# Design review of a minibinder against RelE

The starting design was a helical minibinder of 89 residues that had no reliably defined position on its target, the addiction module toxin RelE from Microbacteriaceae.

Starting sequence: MSELERRIVSALEAAVPFLHAMGVPFYEEIPEEMARNRSRIVRLVLEGREDEATELILSALSSAGVELTEDLRELVEDFVEMMQDVRDR

Target sequence: MRVEFSEEADDKLDFYEQTDRQLYDAFFDVIDLIANDSSEVFLRRHYLRPPGAYAVEVVVRARSTNDVYYLFWEEEPGGVAFIKAVATTHTRLS

The two are predicted to dock like this:
Amino acid sequence: MRVEFSEEADDKLDFYEQTDRQLYDAFFDVIDLIANDSSEVFLRRHYLRPPGAYAVEVVVRARSTNDVYYLFWEEEPGGVAFIKAVATTHTRLS
Amino acid sequence: MSELERRIVSALEAAVPFLHAMGVPFYEEIPEEMARNRSRIVRLVLEGREDEATELILSALSSAGVELTEDLRELVEDFVEMMQDVRDR
Repeated sequence: MRVEFSEEADDKLDFYEQTDRQLYDAFFDVIDLIANDSSEVFLRRHYLRPPGAYAVEVVVRARSTNDVYYLFWEEEPGGVAFIKAVATTHTRLS
Repeated sequence: MSELERRIVSALEAAVPFLHAMGVPFYEEIPEEMARNRSRIVRLVLEGREDEATELILSALSSAGVELTEDLRELVEDFVEMMQDVRDR
């Protein structure tokens, strides 16, 4: 599928590219799967109906499994995968 | 905080940026009101009291100034269901 980004997702990914490269890479690993193999169950199993988005857990290798991140995307007409948002909050709980 | 509780908190915190991306007006009070209610929301999810968790999240959003619509209620119900799935894994 062709991937497009909301302004918010684009801004957040640019921020992570500069401040947290491992997280940036993990988001793009998922985005690449959406582009190349979007039928994977884990990409589509949590659908948030209004206004519509798949919620995908993103795991950063070499980090605690307690730090879970999310990517939100929707399939649009014309073979487009629209990345609506990426979760921006890293929990600082010690 | 247990590993399960932290994962549920992470899912709950993802709702804030998602709501903003979906066109809900950003009010600075949203993170504050969600944080104020975080422990109760997580407890209700852990106890399987999903309707009460839904109403508490909606109450927190209303306190932050968000208009409660049927679409927002359905979205919050879906987030609570996602948090329940995190609990069950």

All structures and all changes in binding were computed, and none was checked by experiment. In each round, a script mutated the best design so far, here called the template.

Round 1. The mutation was L to I at position 75, in helix 4, and the predicted verdict was a roughly equivalent binder. Isoleucine kept the size and hydrophobicity of leucine while moving the branch closer to the backbone. Neither version could be placed on the target with confidence, and the starting design remained the template.

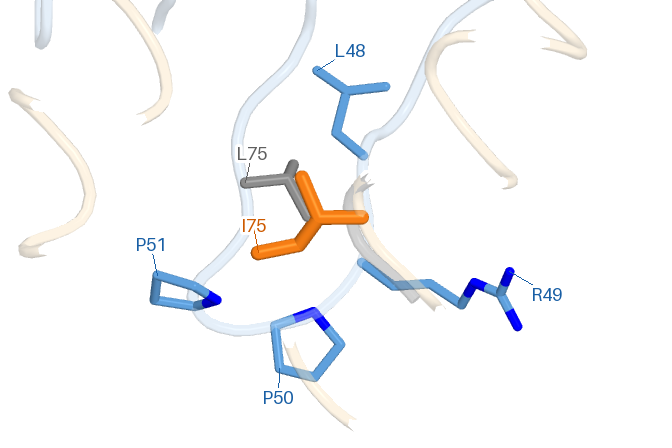
L to I at position 75, with the old side chain in gray, the new one in orange, and target L48, R49, P50 and P51 in blue. In every panel, a dashed line is a polar contact in that particular model; a bond that most other predictions lack is treated as absent in the text.

Round 2. Changing S to N at position 10 (helix 1) and E to D at position 74 (helix 4) seemed to leave predicted affinity about where it was. The first mutation enlarged a polar side chain, and the second shortened an acid without altering its charge. The binder's placement stayed uncertain, and the pair was not adopted.

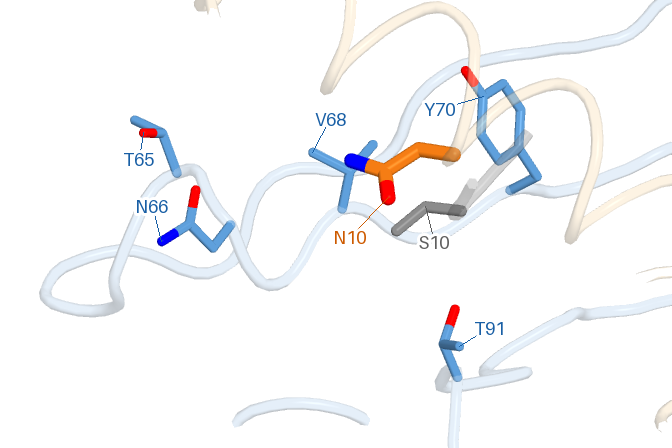
S to N at position 10, shown with target N66, V68 and Y70.

Round 3. The variant with A to F at position 14 (helix 1) and L to M at position 75 (helix 4), set against the template, was predicted to be a weaker binder. A methyl group became an aromatic ring, and a branched side chain became a more flexible one. With no dependable pose before or after, contacts could not explain the loss. Both mutations were dropped.

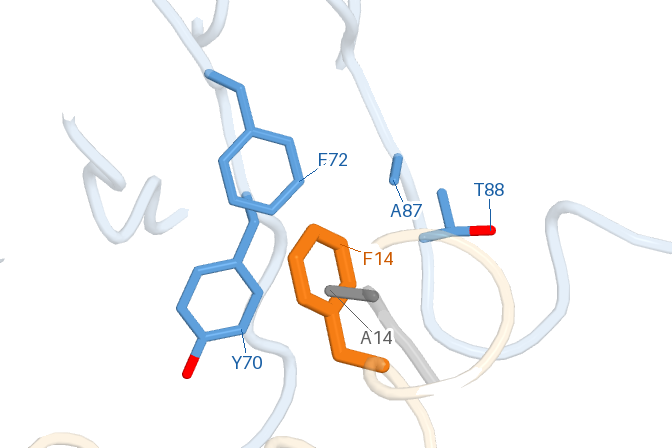
A to F at position 14, shown with target Y70, F72, A87 and T88.

Round 4. Modelled with the target, the variant with D to L at position 78 (helix 4) and R to S at position 89 (the terminal loop) was seemingly a weaker binder. Each mutation removed a charge, but the complex was too poorly defined to show whether either charge had a partner. The template stood.

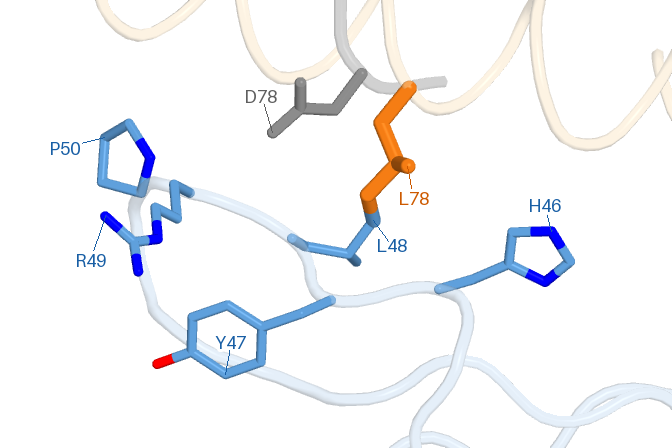
D to L at position 78, shown with target residues H46 through P50.

Round 5. The binder with E to Y at position 3 (helix 1) and M to A at position 82 (helix 4) underperformed the template in prediction. An acid became an aromatic residue, and a long hydrophobic side chain was cut back to a methyl group. No trustworthy interface emerged to reveal the cause, and neither mutation was kept.

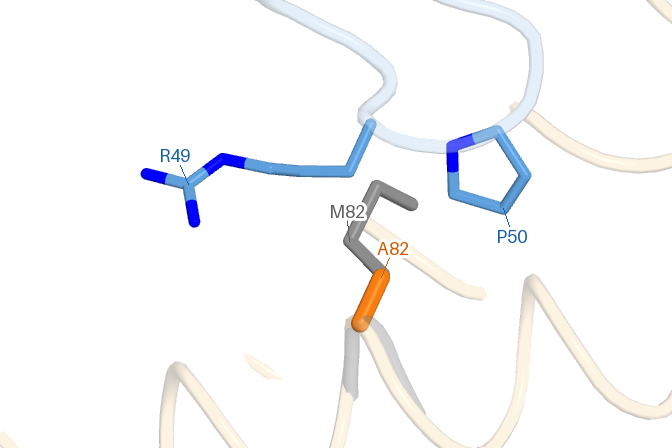
M to A at position 82, with the old binder overlaid on the new pose and target R49 and P50 drawn.

Round 6. For A to L at position 11 and A to E at position 21, both in helix 1, the computed verdict was a roughly equivalent binder. Unlike the template, this variant had identifiable contacts. Binder L11 rested against target Y70, while binder E21 hydrogen-bonded to target S6 and touched target K84. The new glutamate also lay near target E8, where repulsion may have offset the gains. The template did not change.

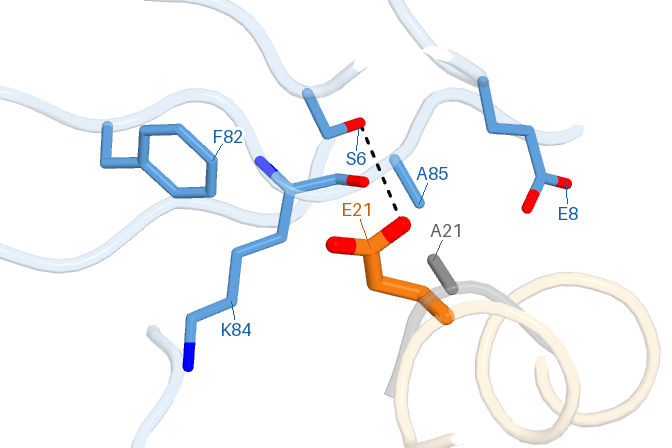
A to E at position 21, shown with target S6, E8 and K84.

Round 7. Changing A to R at position 14 and A to V at position 21 appeared to lower predicted affinity. Helix 1 exchanged two small residues for a long cationic one and a branched hydrophobic one. Neither design settled into a credible pose, so the reason remained unknown, and the variant was discarded.

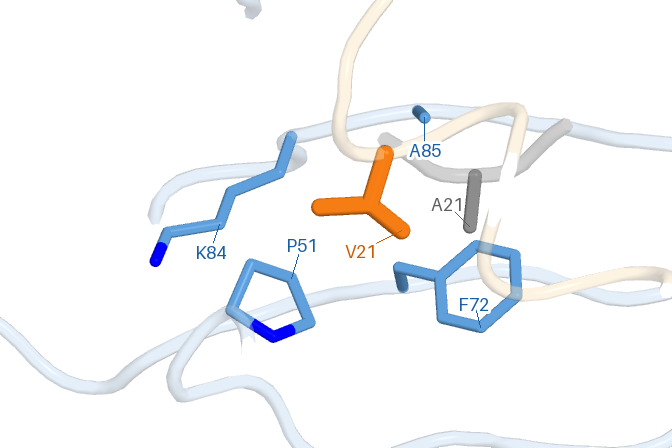
A to V at position 21, with the old binder overlaid on the new pose and target P51, F72, K84 and A85 drawn.

Round 8. The variant with R to L at position 6 (helix 1) and D to Y at position 78 (helix 4), compared with the template, was computed to bind more weakly. No reliable contacts were available to explain this. As in round 4, losing binder D78 accompanied a decline, but a second mutation again confounded the reading. Neither was retained.

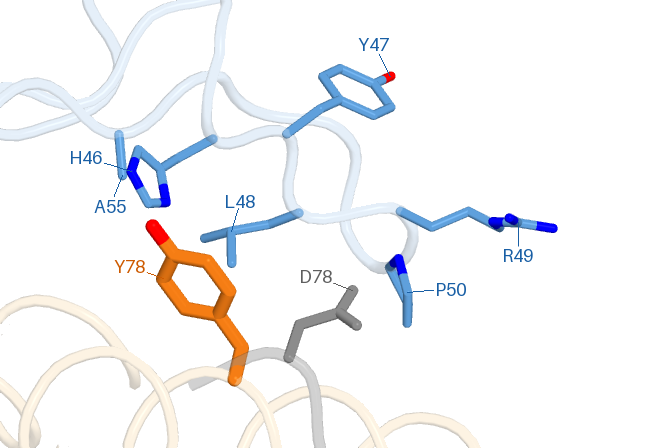
D to Y at position 78, shown with target H46, L48, R49 and A55.

Round 9. With P to E at position 17 (helix 1) and E to D at position 74 (helix 4), the modelled variant was seemingly a far stronger binder. An uncertain placement gave way to a defined interface. Binder E17 formed a salt bridge with target K12, packed against target A87, T88 and T91, and hydrogen-bonded to the target backbone at T88, H90 and T91. Proline's side chain could offer none of those polar interactions. Binder D74 lay against target R49, forming a salt bridge and a backbone hydrogen bond. D74 had brought no gain in round 2, which pointed toward E17, although neither mutation was tested alone. Both entered the template.

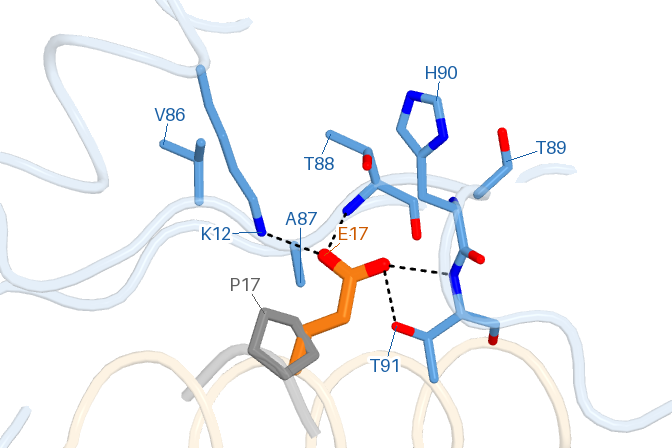
P to E at position 17, shown with target K12, A87, T88, H90 and T91.

Round 10. The binder with F to Y at position 18, in helix 1, was predicted to outbind the template. Phenylalanine had contacted target L48, P51, A53 and F72, and tyrosine kept all but P51. Binder E17 also lost its packing against target T88 and its hydrogen bond to the backbone of target H90. An aromatic ring plausibly suited this hydrophobic patch, but the contacts did not explain why adding a hydroxyl helped. The mutation was carried forward.

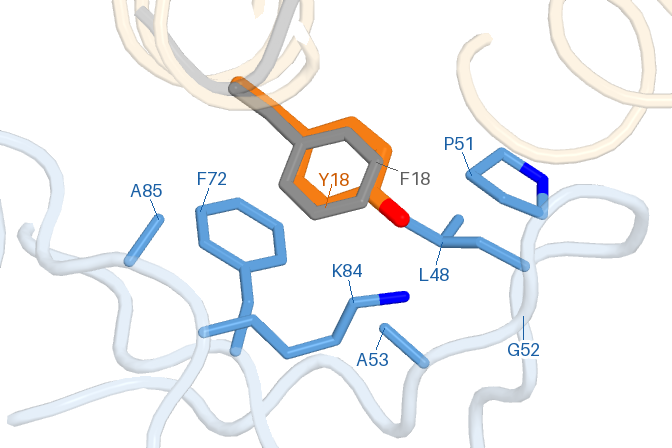
F to Y at position 18, shown with target L48, P51, A53 and F72.

Round 11. For D to E at position 74 and E to R at position 77, both in helix 4, the predicted verdict was an impaired binder. Both original acids had formed salt bridges with target R49. The longer binder E74 touched target P50 instead, binder R77 found no lasting partner, and binder D78 stopped packing against target R49. Disrupting the acidic cluster around this arginine probably outweighed a new salt bridge between binder R7 and target E57. The template was kept.

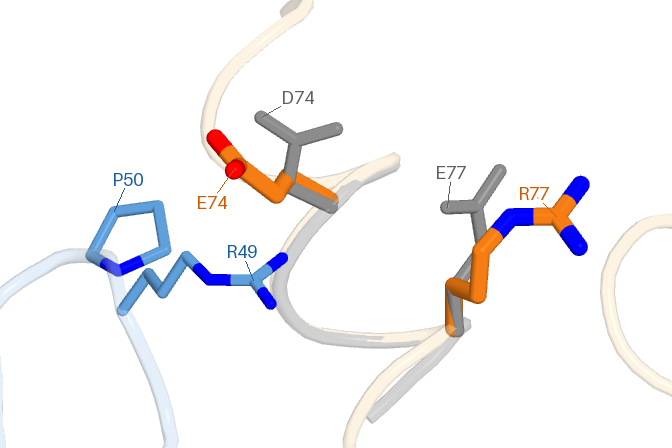
D to E at position 74 and E to R at position 77, shown with target R49 and P50.

Round 12. Changing A to K at position 35 (helix 2) and M to I at position 82 (helix 4) seemed to raise predicted affinity. Binder K35 lay against target L93, as alanine had. Binder I82 preserved methionine's contact with target Y70 and added target H46, while binder F79 gained contact with target F72. The compact isoleucine may have fitted these rings more snugly, though its contribution could not be separated from lysine's. Both joined the template.

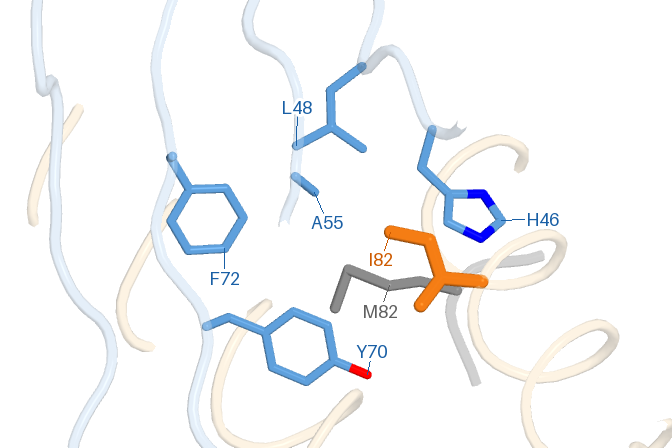
M to I at position 82, shown with target H46, Y70 and F72.

Round 13. The variant with E to L at position 13 and V to L at position 16, both in helix 1, was a far weaker predicted binder than the template. Binder E13 had lain along target T91, R92 and L93 and hydrogen-bonded to the L93 backbone. Leucine touched target T89, R92 and L93 but lacked that bond, and binder L16 lost valine's contact with target T91. Binder M34 and K35 also released target L93, and binder E17 lost its bond to the backbone of target T88. The hold on the target's C-terminal loop had apparently loosened, and the pair was rejected.

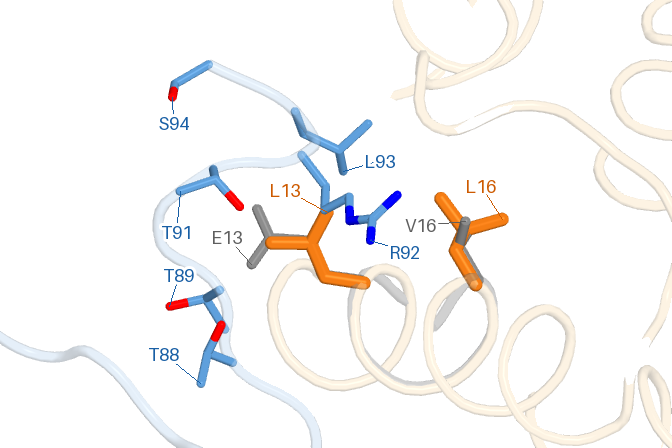
E to L at position 13 and V to L at position 16, shown with target T89, T91, R92 and L93.

Round 14. Modelled in complex, the variant with I to F at position 82, in helix 4, was seemingly a far weaker binder. Phenylalanine retained target H46 and Y70 and also reached target A55. In helix 1, however, binder S10, A11 and E13 lost contact with target V68, Y70 and R92, respectively. The larger ring may have propped that helix away from the target. Isoleucine stayed.

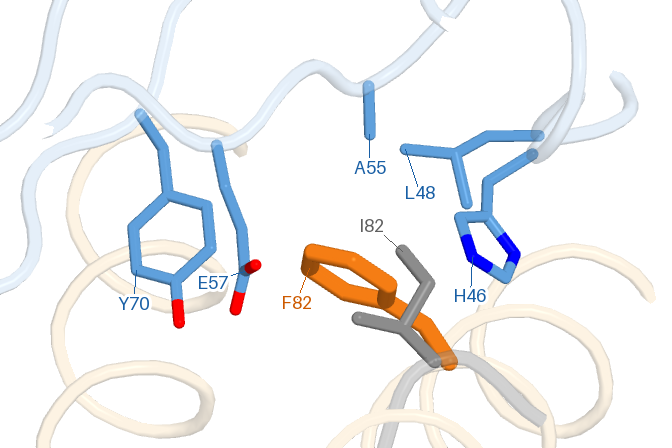
I to F at position 82, shown with target H46, A55 and Y70.

Round 15. The binder with R to E at position 40, in helix 2, roughly matched the template in predicted binding. Neither side chain made persistent contact with the target, which probably explained why reversing the charge mattered so little. The mutation was not adopted.

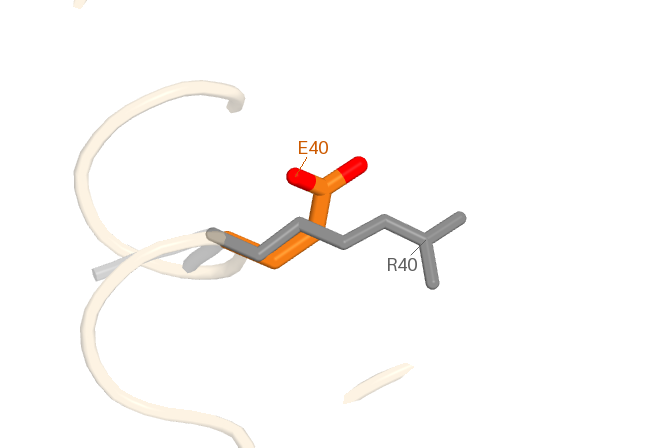
R to E at position 40, with no target residue near enough to be drawn.

Round 16. For E to M at position 3 and E to I at position 13, both in helix 1, the computed verdict was an impaired binder. Methionine preserved the contact with target N66. Isoleucine still touched target L93, but lost the hydrogen bond to its backbone and the contacts with target T91 and R92. Binder E17 lost its bond to the backbone of target T88, and binder M22 left target P51. The resemblance to round 13 made position 13 the likelier cause. The template stood.

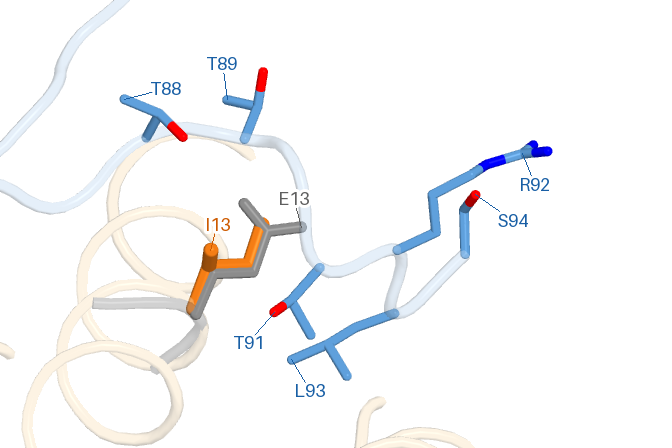
E to I at position 13, shown with target T88, T91, R92 and L93.

Round 17. Changing S to G at position 10 (helix 1) and E to D at position 77 (helix 4) appeared to leave predicted affinity lower. Serine had packed against target V68, which glycine only grazed, and the shorter aspartate brushed target R49 without keeping the salt bridge. Binder E3 lost target N66, although binder E17 gained a hydrogen bond to target T91. Both replacements may simply have lacked reach, and neither was kept.

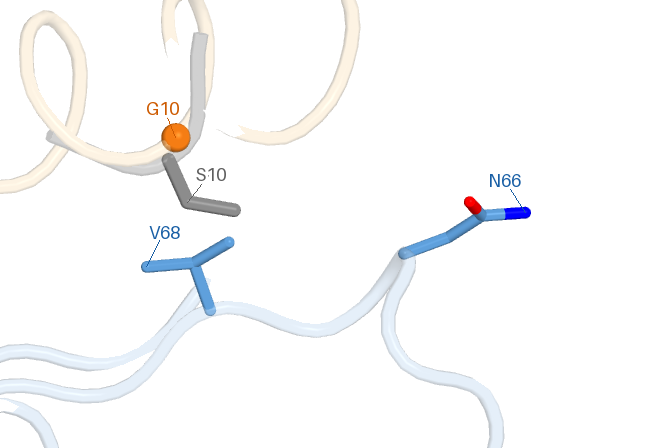
S to G at position 10, shown with target N66 and V68.

Round 18. The variant with R to D at position 6 and E to D at position 13, both in helix 1, was predicted to bind far more weakly than the template. Binder D6 still touched target N66 and removed a positive charge from beside target R92. Binder D13 kept contact with target L93 but lost target T91 and R92, and its hydrogen bond moved from the target backbone at L93 to H90. Binder E17 again lost its bond to the backbone of target T88. This suggested that length mattered at position 13 as well as charge, though position 6 could have contributed. Both mutations were dropped.

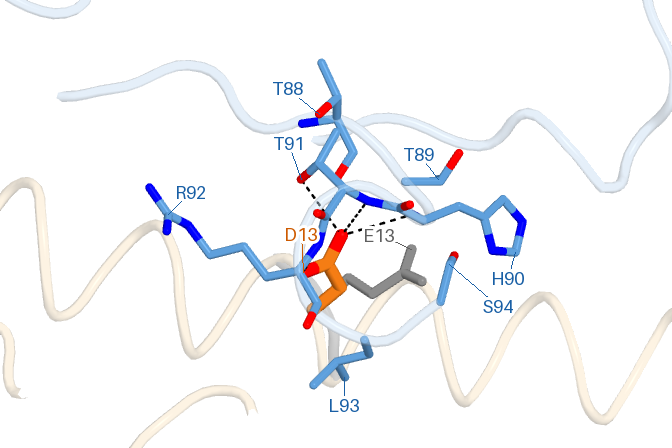
E to D at position 13, shown with target H90, T91, R92 and L93.

The best design was the template established in round 12, with far stronger predicted binding than the start and a confidently modelled interface. It carried P to E at position 17, F to Y at position 18, A to K at position 35, E to D at position 74 and M to I at position 82.

Final sequence: MSELERRIVSALEAAVEYLHAMGVPFYEEIPEEMKRNRSRIVRLVLEGREDEATELILSALSSAGVELTEDLRDLVEDFVEIMQDVRDR

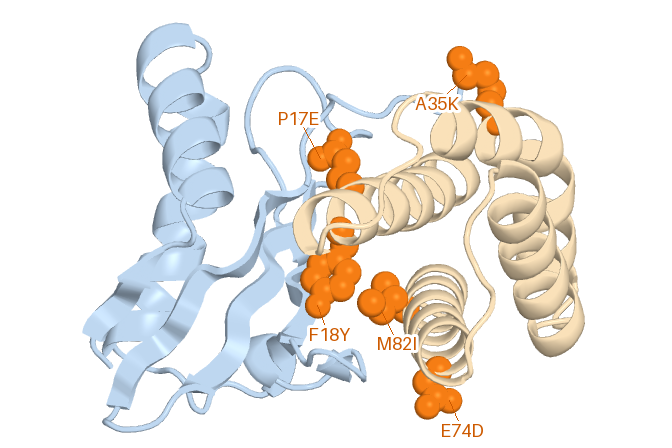
The whole final complex, with the target in pale blue, the binder in pale orange, and side chains that differ from the start as orange spheres.

The predictions favored a binder that held the target's C-terminal loop with glutamates at positions 13 and 17. Both hydrogen-bonded to the loop's backbone, and binder E17 also paired with target K12, while binder L12, M34, K35 and R38 gathered around target L93. They also favored an acidic cluster facing target R49, with aspartate at binder positions 74 and 78 and the longer glutamate at 77.

Across the target's strands, the models favored closely fitted packing: tyrosine at binder position 18 against target L48, A53 and F72, and isoleucine at 82 against target H46 and Y70. Binder L75 and F79 added hydrophobic contact, and the small binder residues S10, A11 and A14 sat over target V68 and Y70.

The predictions argued most directly against phenylalanine at binder position 82. On evidence from paired mutations, they also disfavored a hydrophobic or shorter residue at position 13 and changes in the length or charge of the acids facing target R49.